Substitutions in a minibinder against ribonuclease VapC

The target is the bacterial ribonuclease VapC: MIVLDASAALELLLGTPAAGAVEARIVAERSLHSPAVIDLEVTQAVRRFCASGQVGQRRGRQVIEDLYAFPVRRYPHTPLLGRIWELRRNLTAYDAAYVALAEVLDAPLVTRDARLARATGHKARIELV

The starting minibinder is: EEEEEEEEEEELLAAGASVKRVYRVAFGEDIDGLPTAEQAERLLRRIERDKPHNPIIARLLMAALRRYLEFLARRQ

The two are predicted to dock like this:
């Protein structure tokens, strides 16, 4: 099992040049996991890409529909808040939610975000793809 | 062992949650508890005919459904 963040999910959902590397890392995993906030982070990113003209409106709608089909278990953030607060010196609340979930599940966090992968002061295994 | 069994149950529950979510969207029906093999097979047949727009997401979803069905088969 792995925890997947919005940066990695967006590569898959948008079919970027990095999508193949992300897929190769996750294809053999029996389950994918994420804080539920991933849905809002992906949607906000797609909204910005559409507003800037980088993604067409029809393509943006299709990405949101595919997000529904994306086989990632979503977790509420409330059970994680204590750990998120403990991590506040090193991580934003959003990044800490992913890290806290990865710690609880004892699963690697797969990300495209090098700043997140460099973060210290936690017990999660973070893999930069 | 207890850790192996616990990890297996967590993965089953994660796959089951994904089945329930996609099943609700596909059929407008809620699943109470763990999806049955019949419900998962119904969804797999629907996805095979009416795939997600992104082929990567389609592959991941169908693989997740097949893994879920394999897990249920072992429990029988």

All structures and effects described here are computed predictions, and none rests on a measurement.

1. Problem: The starting design is the first baseline, the design a variant has to beat. Binder A17, in helix 1, only grazes target R73. What does A17→I do?

Solution: The modelled interface is about as good as before, so the baseline stays. Isoleucine also just grazes R73. Elsewhere, binder I56 gains contact with target L12, binder H53 moves its hydrogen bond from target E65 to D66, and binder R21 loses hydrogen bonds to the backbone of target Y68 and F70. These shifts may cancel out.

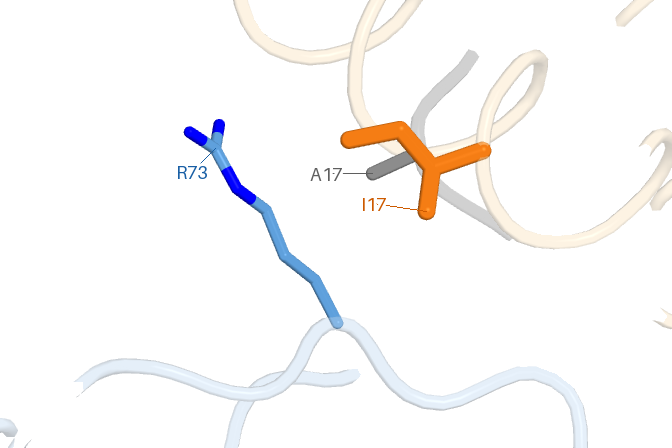
A17→I beside target R73, with the old side chain in gray, the new one in orange and the target in blue. Each close-up shows one of several predicted models, with close polar atoms joined by dashes; a bond that most other predictions lack is treated as absent in the text.

2. Problem: Binder F27, in helix 1, has no lasting contact with the target, and F71, in helix 3, brushes target R30. How does F27→L + F71→L fare?

Solution: The variant is predicted to bind better and becomes the baseline. Neither leucine steadily touches the target, but binder I56, I57 and L61 gain contacts with target A19, L12 and P71, respectively, while binder E11 loses its packing against target M1, R30 and S31. The smaller side chains may let the helices settle differently, though neither substitution can be credited alone.

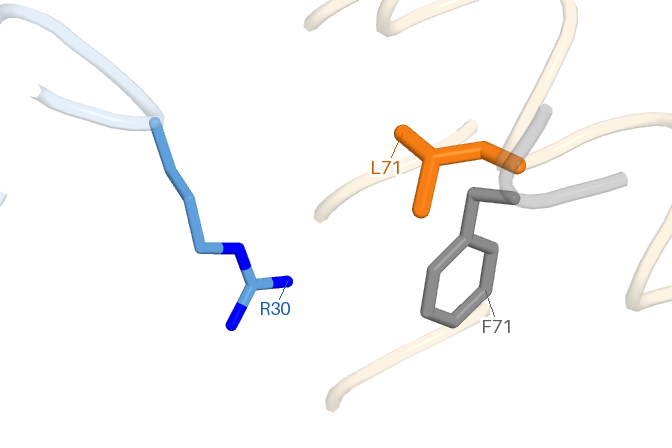
F71→L, shown with target R30.

3. Problem: Binder S18, in helix 1, lightly touches target P71. What follows from S18→K?

Solution: The modelled interface deteriorates sharply, and serine stays. Lysine rests against P71, as binder L60 now does, while binder I56 loses target A19. A long, positive side chain may be unwelcome so near target R73, although the contacts do not establish that.

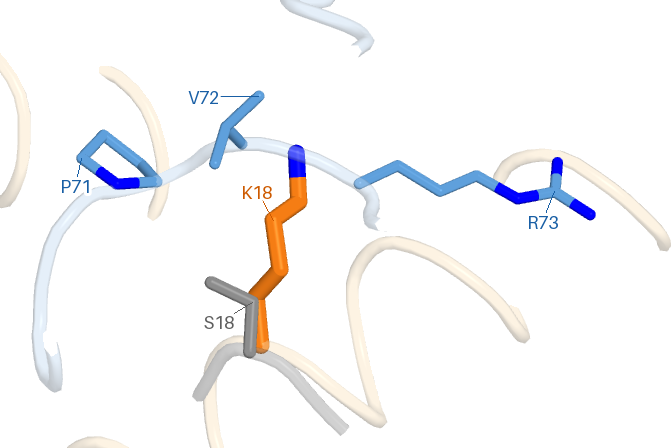
S18→K, shown with target P71, V72 and R73.

4. Problem: Binder S18 again starts in faint contact with target P71. What is the effect of S18→N?

Solution: Predicted binding is essentially unchanged, and the baseline stands. Asparagine and binder L60 both lie against P71, and binder I56 loses target A19. Lysine produces the same contact changes, so the gap between the two variants probably comes from asparagine being shorter and uncharged.

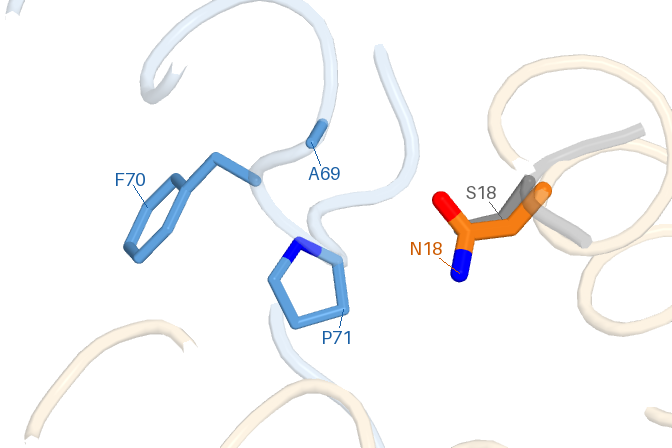
S18→N, shown with target A69, F70 and P71.

5. Problem: In binder helix 3, I57 nestles against target L12, L13 and F70, and R59 forms a salt bridge with target E23. What does I57→Y + R59→Y do?

Solution: The pair is predicted to diminish binding greatly and is dropped. The variant cannot be placed reliably on the target, so its contacts are unknown. Tyrosine may be too bulky for the hydrophobic site around position 57, and it cannot preserve the salt bridge at 59. Either substitution, or both, could be responsible.

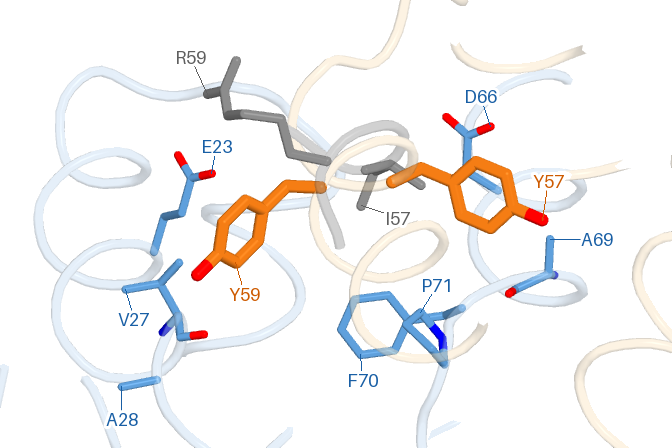
I57→Y + R59→Y laid onto the baseline pose, with target residues including E23, D66 and F70.

6. Problem: Binder V25, in helix 1, leans on target Y68. How does V25→W compare?

Solution: The modelled interface holds level, and valine is retained. Tryptophan contacts target Y68 and A69 and hydrogen-bonds to the backbone of target E65. Binder L60 gains target P71, but binder A64 loses it, and binder I56 loses target A19. The indole's added contacts may be offset by this reshuffling along helix 3.

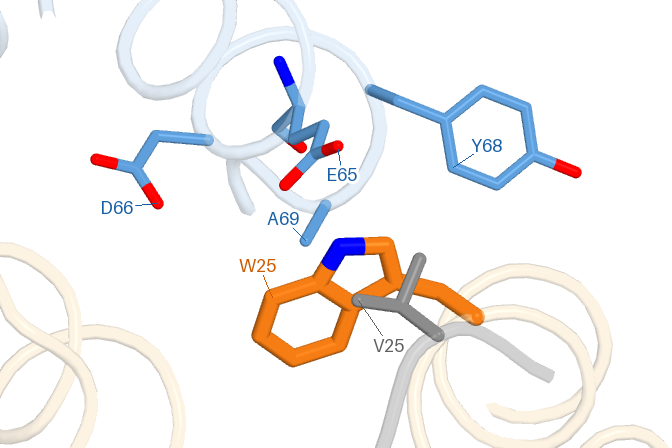
V25→W, shown with target E65, D66, Y68 and A69.

7. Problem: Binder V22, in helix 1, sits against target A69. What happens with V22→W?

Solution: The variant is predicted to bind about as well as the baseline and is not adopted. Tryptophan keeps the A69 contact, and binder L60 picks up target L12. The large ring finds no further partner of its own, which may be why its bulk brings no benefit.

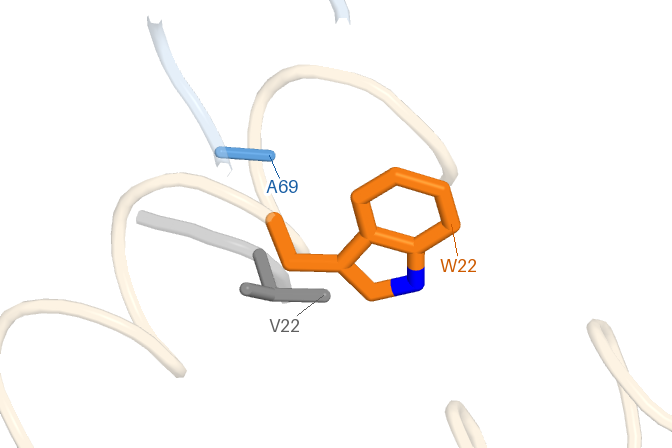
V22→W, shown with target A69.

8. Problem: Binder I56, in helix 3, lies against target L12, A19 and E23. What comes of I56→E?

Solution: The variant is predicted to bind far worse, so isoleucine stays. No dependable binding arrangement emerges. A likely reason is that glutamate brings a negative charge against nonpolar L12 and A19 and beside the already negative E23, exchanging hydrophobic packing for repulsion.

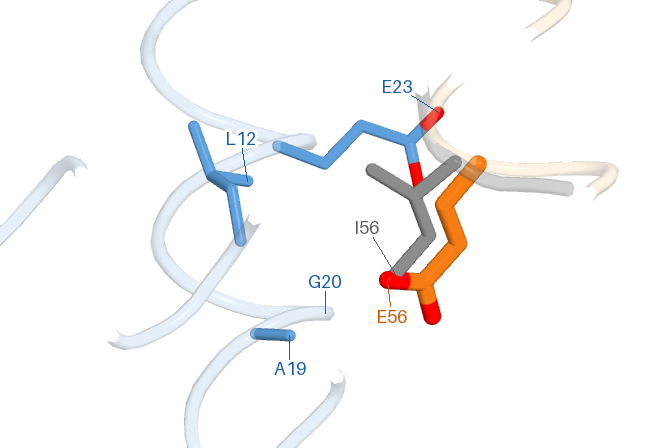
I56→E laid onto the baseline pose, with target L12, A19, G20 and E23.

9. Problem: Binder R21, in helix 1, rests on target Y68 and hydrogen-bonds to its backbone, close to the like charge of target R74. Binder H53, in a loop, contacts target Q62. What does R21→A + H53→N do?

Solution: The modelled interface deteriorates greatly, and neither substitution is kept. Alanine has no steady target contact, whereas asparagine still meets Q62. Binder I57 gains target A69, but binder I56 and L61 lose target A19 and P71, respectively. Removing the arginine's hydrogen bond and packing is a plausible cause, though a share for H53→N cannot be excluded.

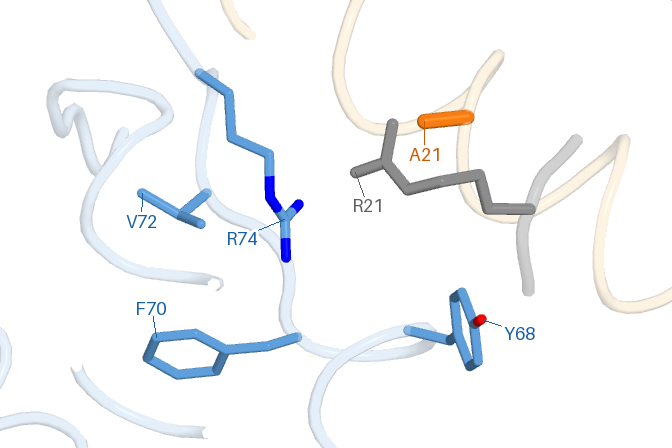
R21→A, shown with target Y68, F70, V72 and R74.

10. Problem: Binder N54, in the loop before helix 3, hydrogen-bonds to the backbone of target L12 and L13. How does N54→K fare?

Solution: There is little change in predicted binding, and the baseline remains. Lysine gives up those hydrogen bonds, contacts target Q62 and forms a salt bridge with target D66, while approaching the positive target R59. Binder L60 also gains target L12. One set of polar interactions seems to be traded for another of similar worth.

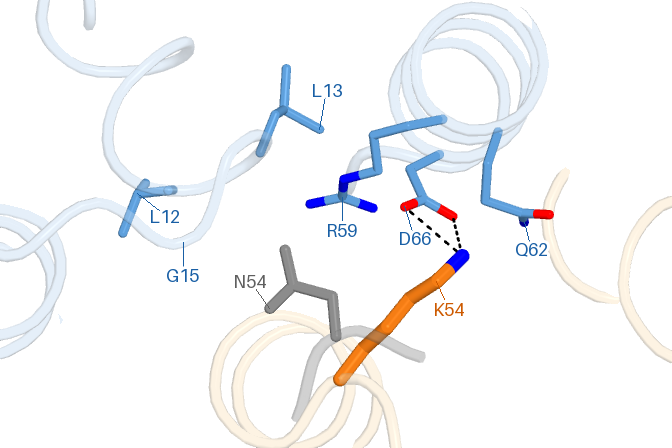
N54→K, shown with target L12, L13, G15, R59, Q62 and D66.

11. Problem: Binder A64, in helix 3, sits against target P71. What is the effect of A64→V?

Solution: The modelled interface neither improves nor deteriorates appreciably, so alanine stays. Valine keeps the P71 contact, and binder L60 gains target F70 and P71. Meanwhile binder A14, I56 and I57 lose target R73, A19 and L12, respectively. The larger side chain appears simply to redistribute the packing.

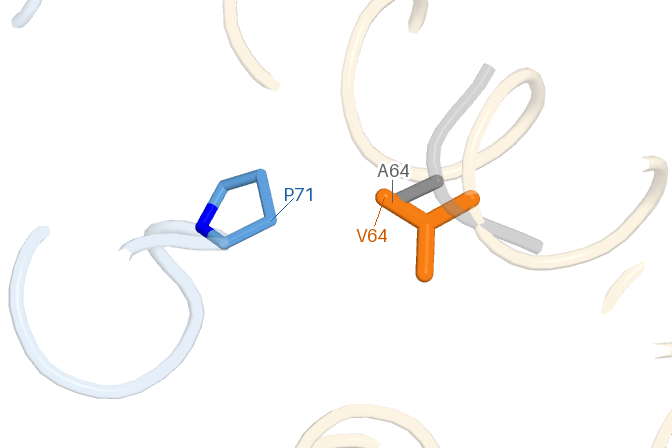
A64→V, shown with target P71.

12. Problem: Binder R59, in helix 3, forms a salt bridge with target E23. What follows from R59→P?

Solution: This substitution is predicted to diminish binding severely and is discarded. The binder's position on the target becomes uncertain. Proline cannot form the salt bridge and, lacking a backbone NH, tends to disrupt helices, so it may also unsettle neighbouring binder I56, I57 and L60. The variant does not separate these two explanations.

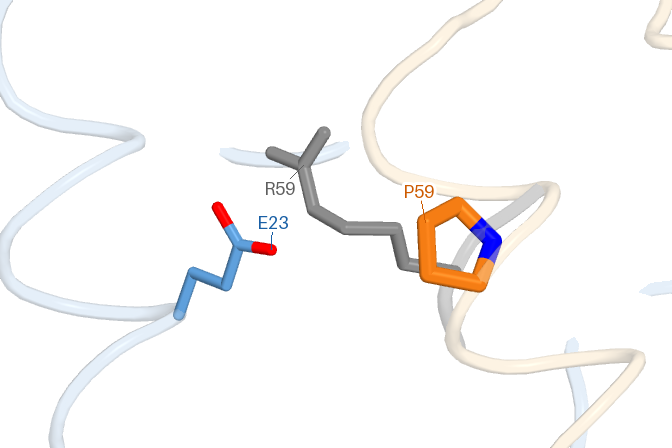
R59→P, shown with target E23.

13. Problem: Binder V22 still rests on target A69 from helix 1. What does V22→I do?

Solution: The modelled interface improves greatly, making this variant the baseline. Isoleucine only skims A69, and no contacts are gained elsewhere, so the contacts do not explain the result. Since tryptophan makes no difference here, size alone is an unlikely cause. Isoleucine's particular shape may suit the binder's own packing.

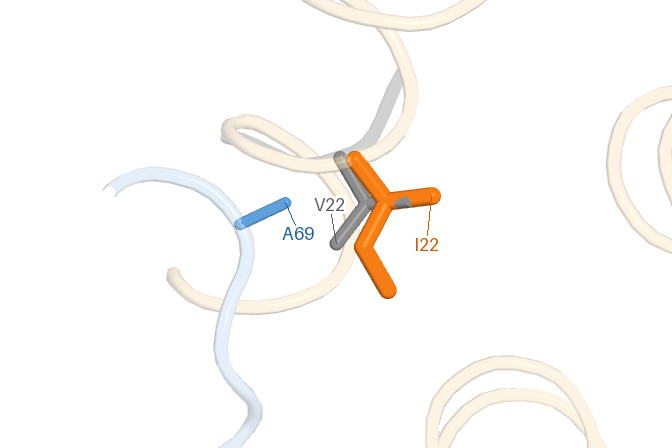
V22→I, shown with target A69.

14. Problem: Binder R21 contacts target Y68 and hydrogen-bonds to its backbone, near target R74. Binder R67, in helix 3, hydrogen-bonds to the backbone of target E29 and lies against target R30. How does R21→D + R67→E fare?

Solution: The variant is predicted to bind much worse, and both arginines stay. Glutamate forms a salt bridge with R30, but aspartate makes no lasting contact, and the binder shifts. Binder I22, I56 and I57 gain contacts, while binder A14, R24 and V25 lose target R73, Y68 and A69, respectively. Together with variant 9, this suggests that reach and hydrogen bonding at position 21 matter more than complementing the nearby charge, although neither variant isolates that position.

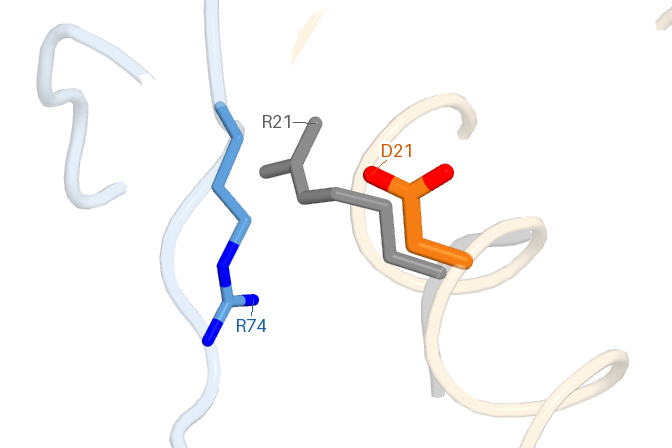
R21→D near target R74, with the baseline binder laid onto the variant's pose.

15. Problem: With I22 in place, binder S18 brushes target A69, F70 and P71. What does S18→N do in this baseline?

Solution: The substitution is predicted to boost binding and is carried forward. Asparagine settles against P71, and binder R21 gains a hydrogen bond to the backbone of target F70. The same substitution is neutral in variant 4, so its benefit seems to depend on I22, one helical turn away. Together they may position R21 more favorably.

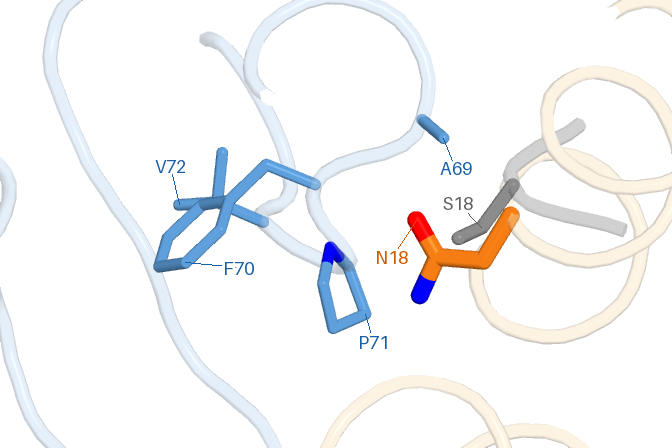
S18→N, shown with target A69, F70, P71 and V72.

16. Problem: Binder K51, in a loop, has no steady target contact, and L61, in helix 3, lies against target A69. What comes of K51→E + L61→Q?

Solution: Predicted binding stays about level, and the pair is not adopted. Glutamate likewise finds no steady partner, and glutamine only grazes target A69 and P71. Binder R21 loses hydrogen bonds to the backbone of target F70 and V72, while binder I22 gains packing against A69, which may partly compensate.

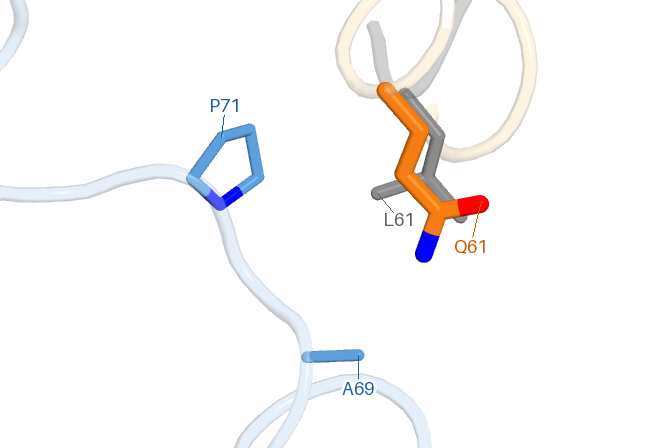
L61→Q, shown with target A69 and P71.

The best design overall is variant 15, which carries S18→N + V22→I + F27→L + F71→L. It is predicted to bind far better than the starting design, and its interface is modelled with confidence.

Its sequence is: EEEEEEEEEEELLAAGANVKRIYRVALGEDIDGLPTAEQAERLLRRIERDKPHNPIIARLLMAALRRYLELLARRQ

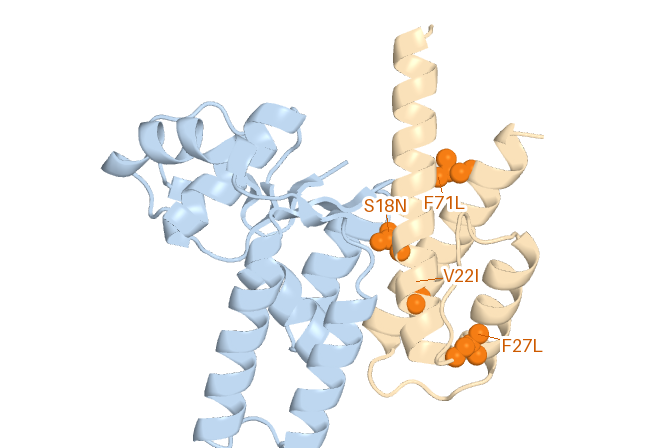
The whole final complex, with the target in pale blue, the binder in pale orange and the side chains that differ from the start as orange spheres.

Against VapC, the predictions favor a hydrophobic face on binder helix 3. Binder I56, I57 and L60 cover the patch formed by target L12, L13, A19, I26 and F70, with binder R59 alongside to pair with target E23. In the preceding loop, polar side chains fit: binder H53 hydrogen-bonds to target D66, and binder N54 to the backbone of target L12 and L13, although lysine at 54 does about as well.

On helix 1, the predictions favor keeping binder R21, whose long side chain hydrogen-bonds to the backbone of target Y68, F70 and V72 despite the nearby target R74. They also favor isoleucine at binder position 22, asparagine at 18 once that isoleucine is present, and the leucine pair at 27 and 71, which has no steady contact with the target. Extra bulk in the form of binder I17, W22, W25 or V64 brings no predicted gain.

The clearest things to avoid in the binder are lysine at 18, glutamate at 56 and proline at 59. The predictions also disfavor tyrosines at 57 and 59 and short replacements for R21, though that evidence comes only from paired substitutions.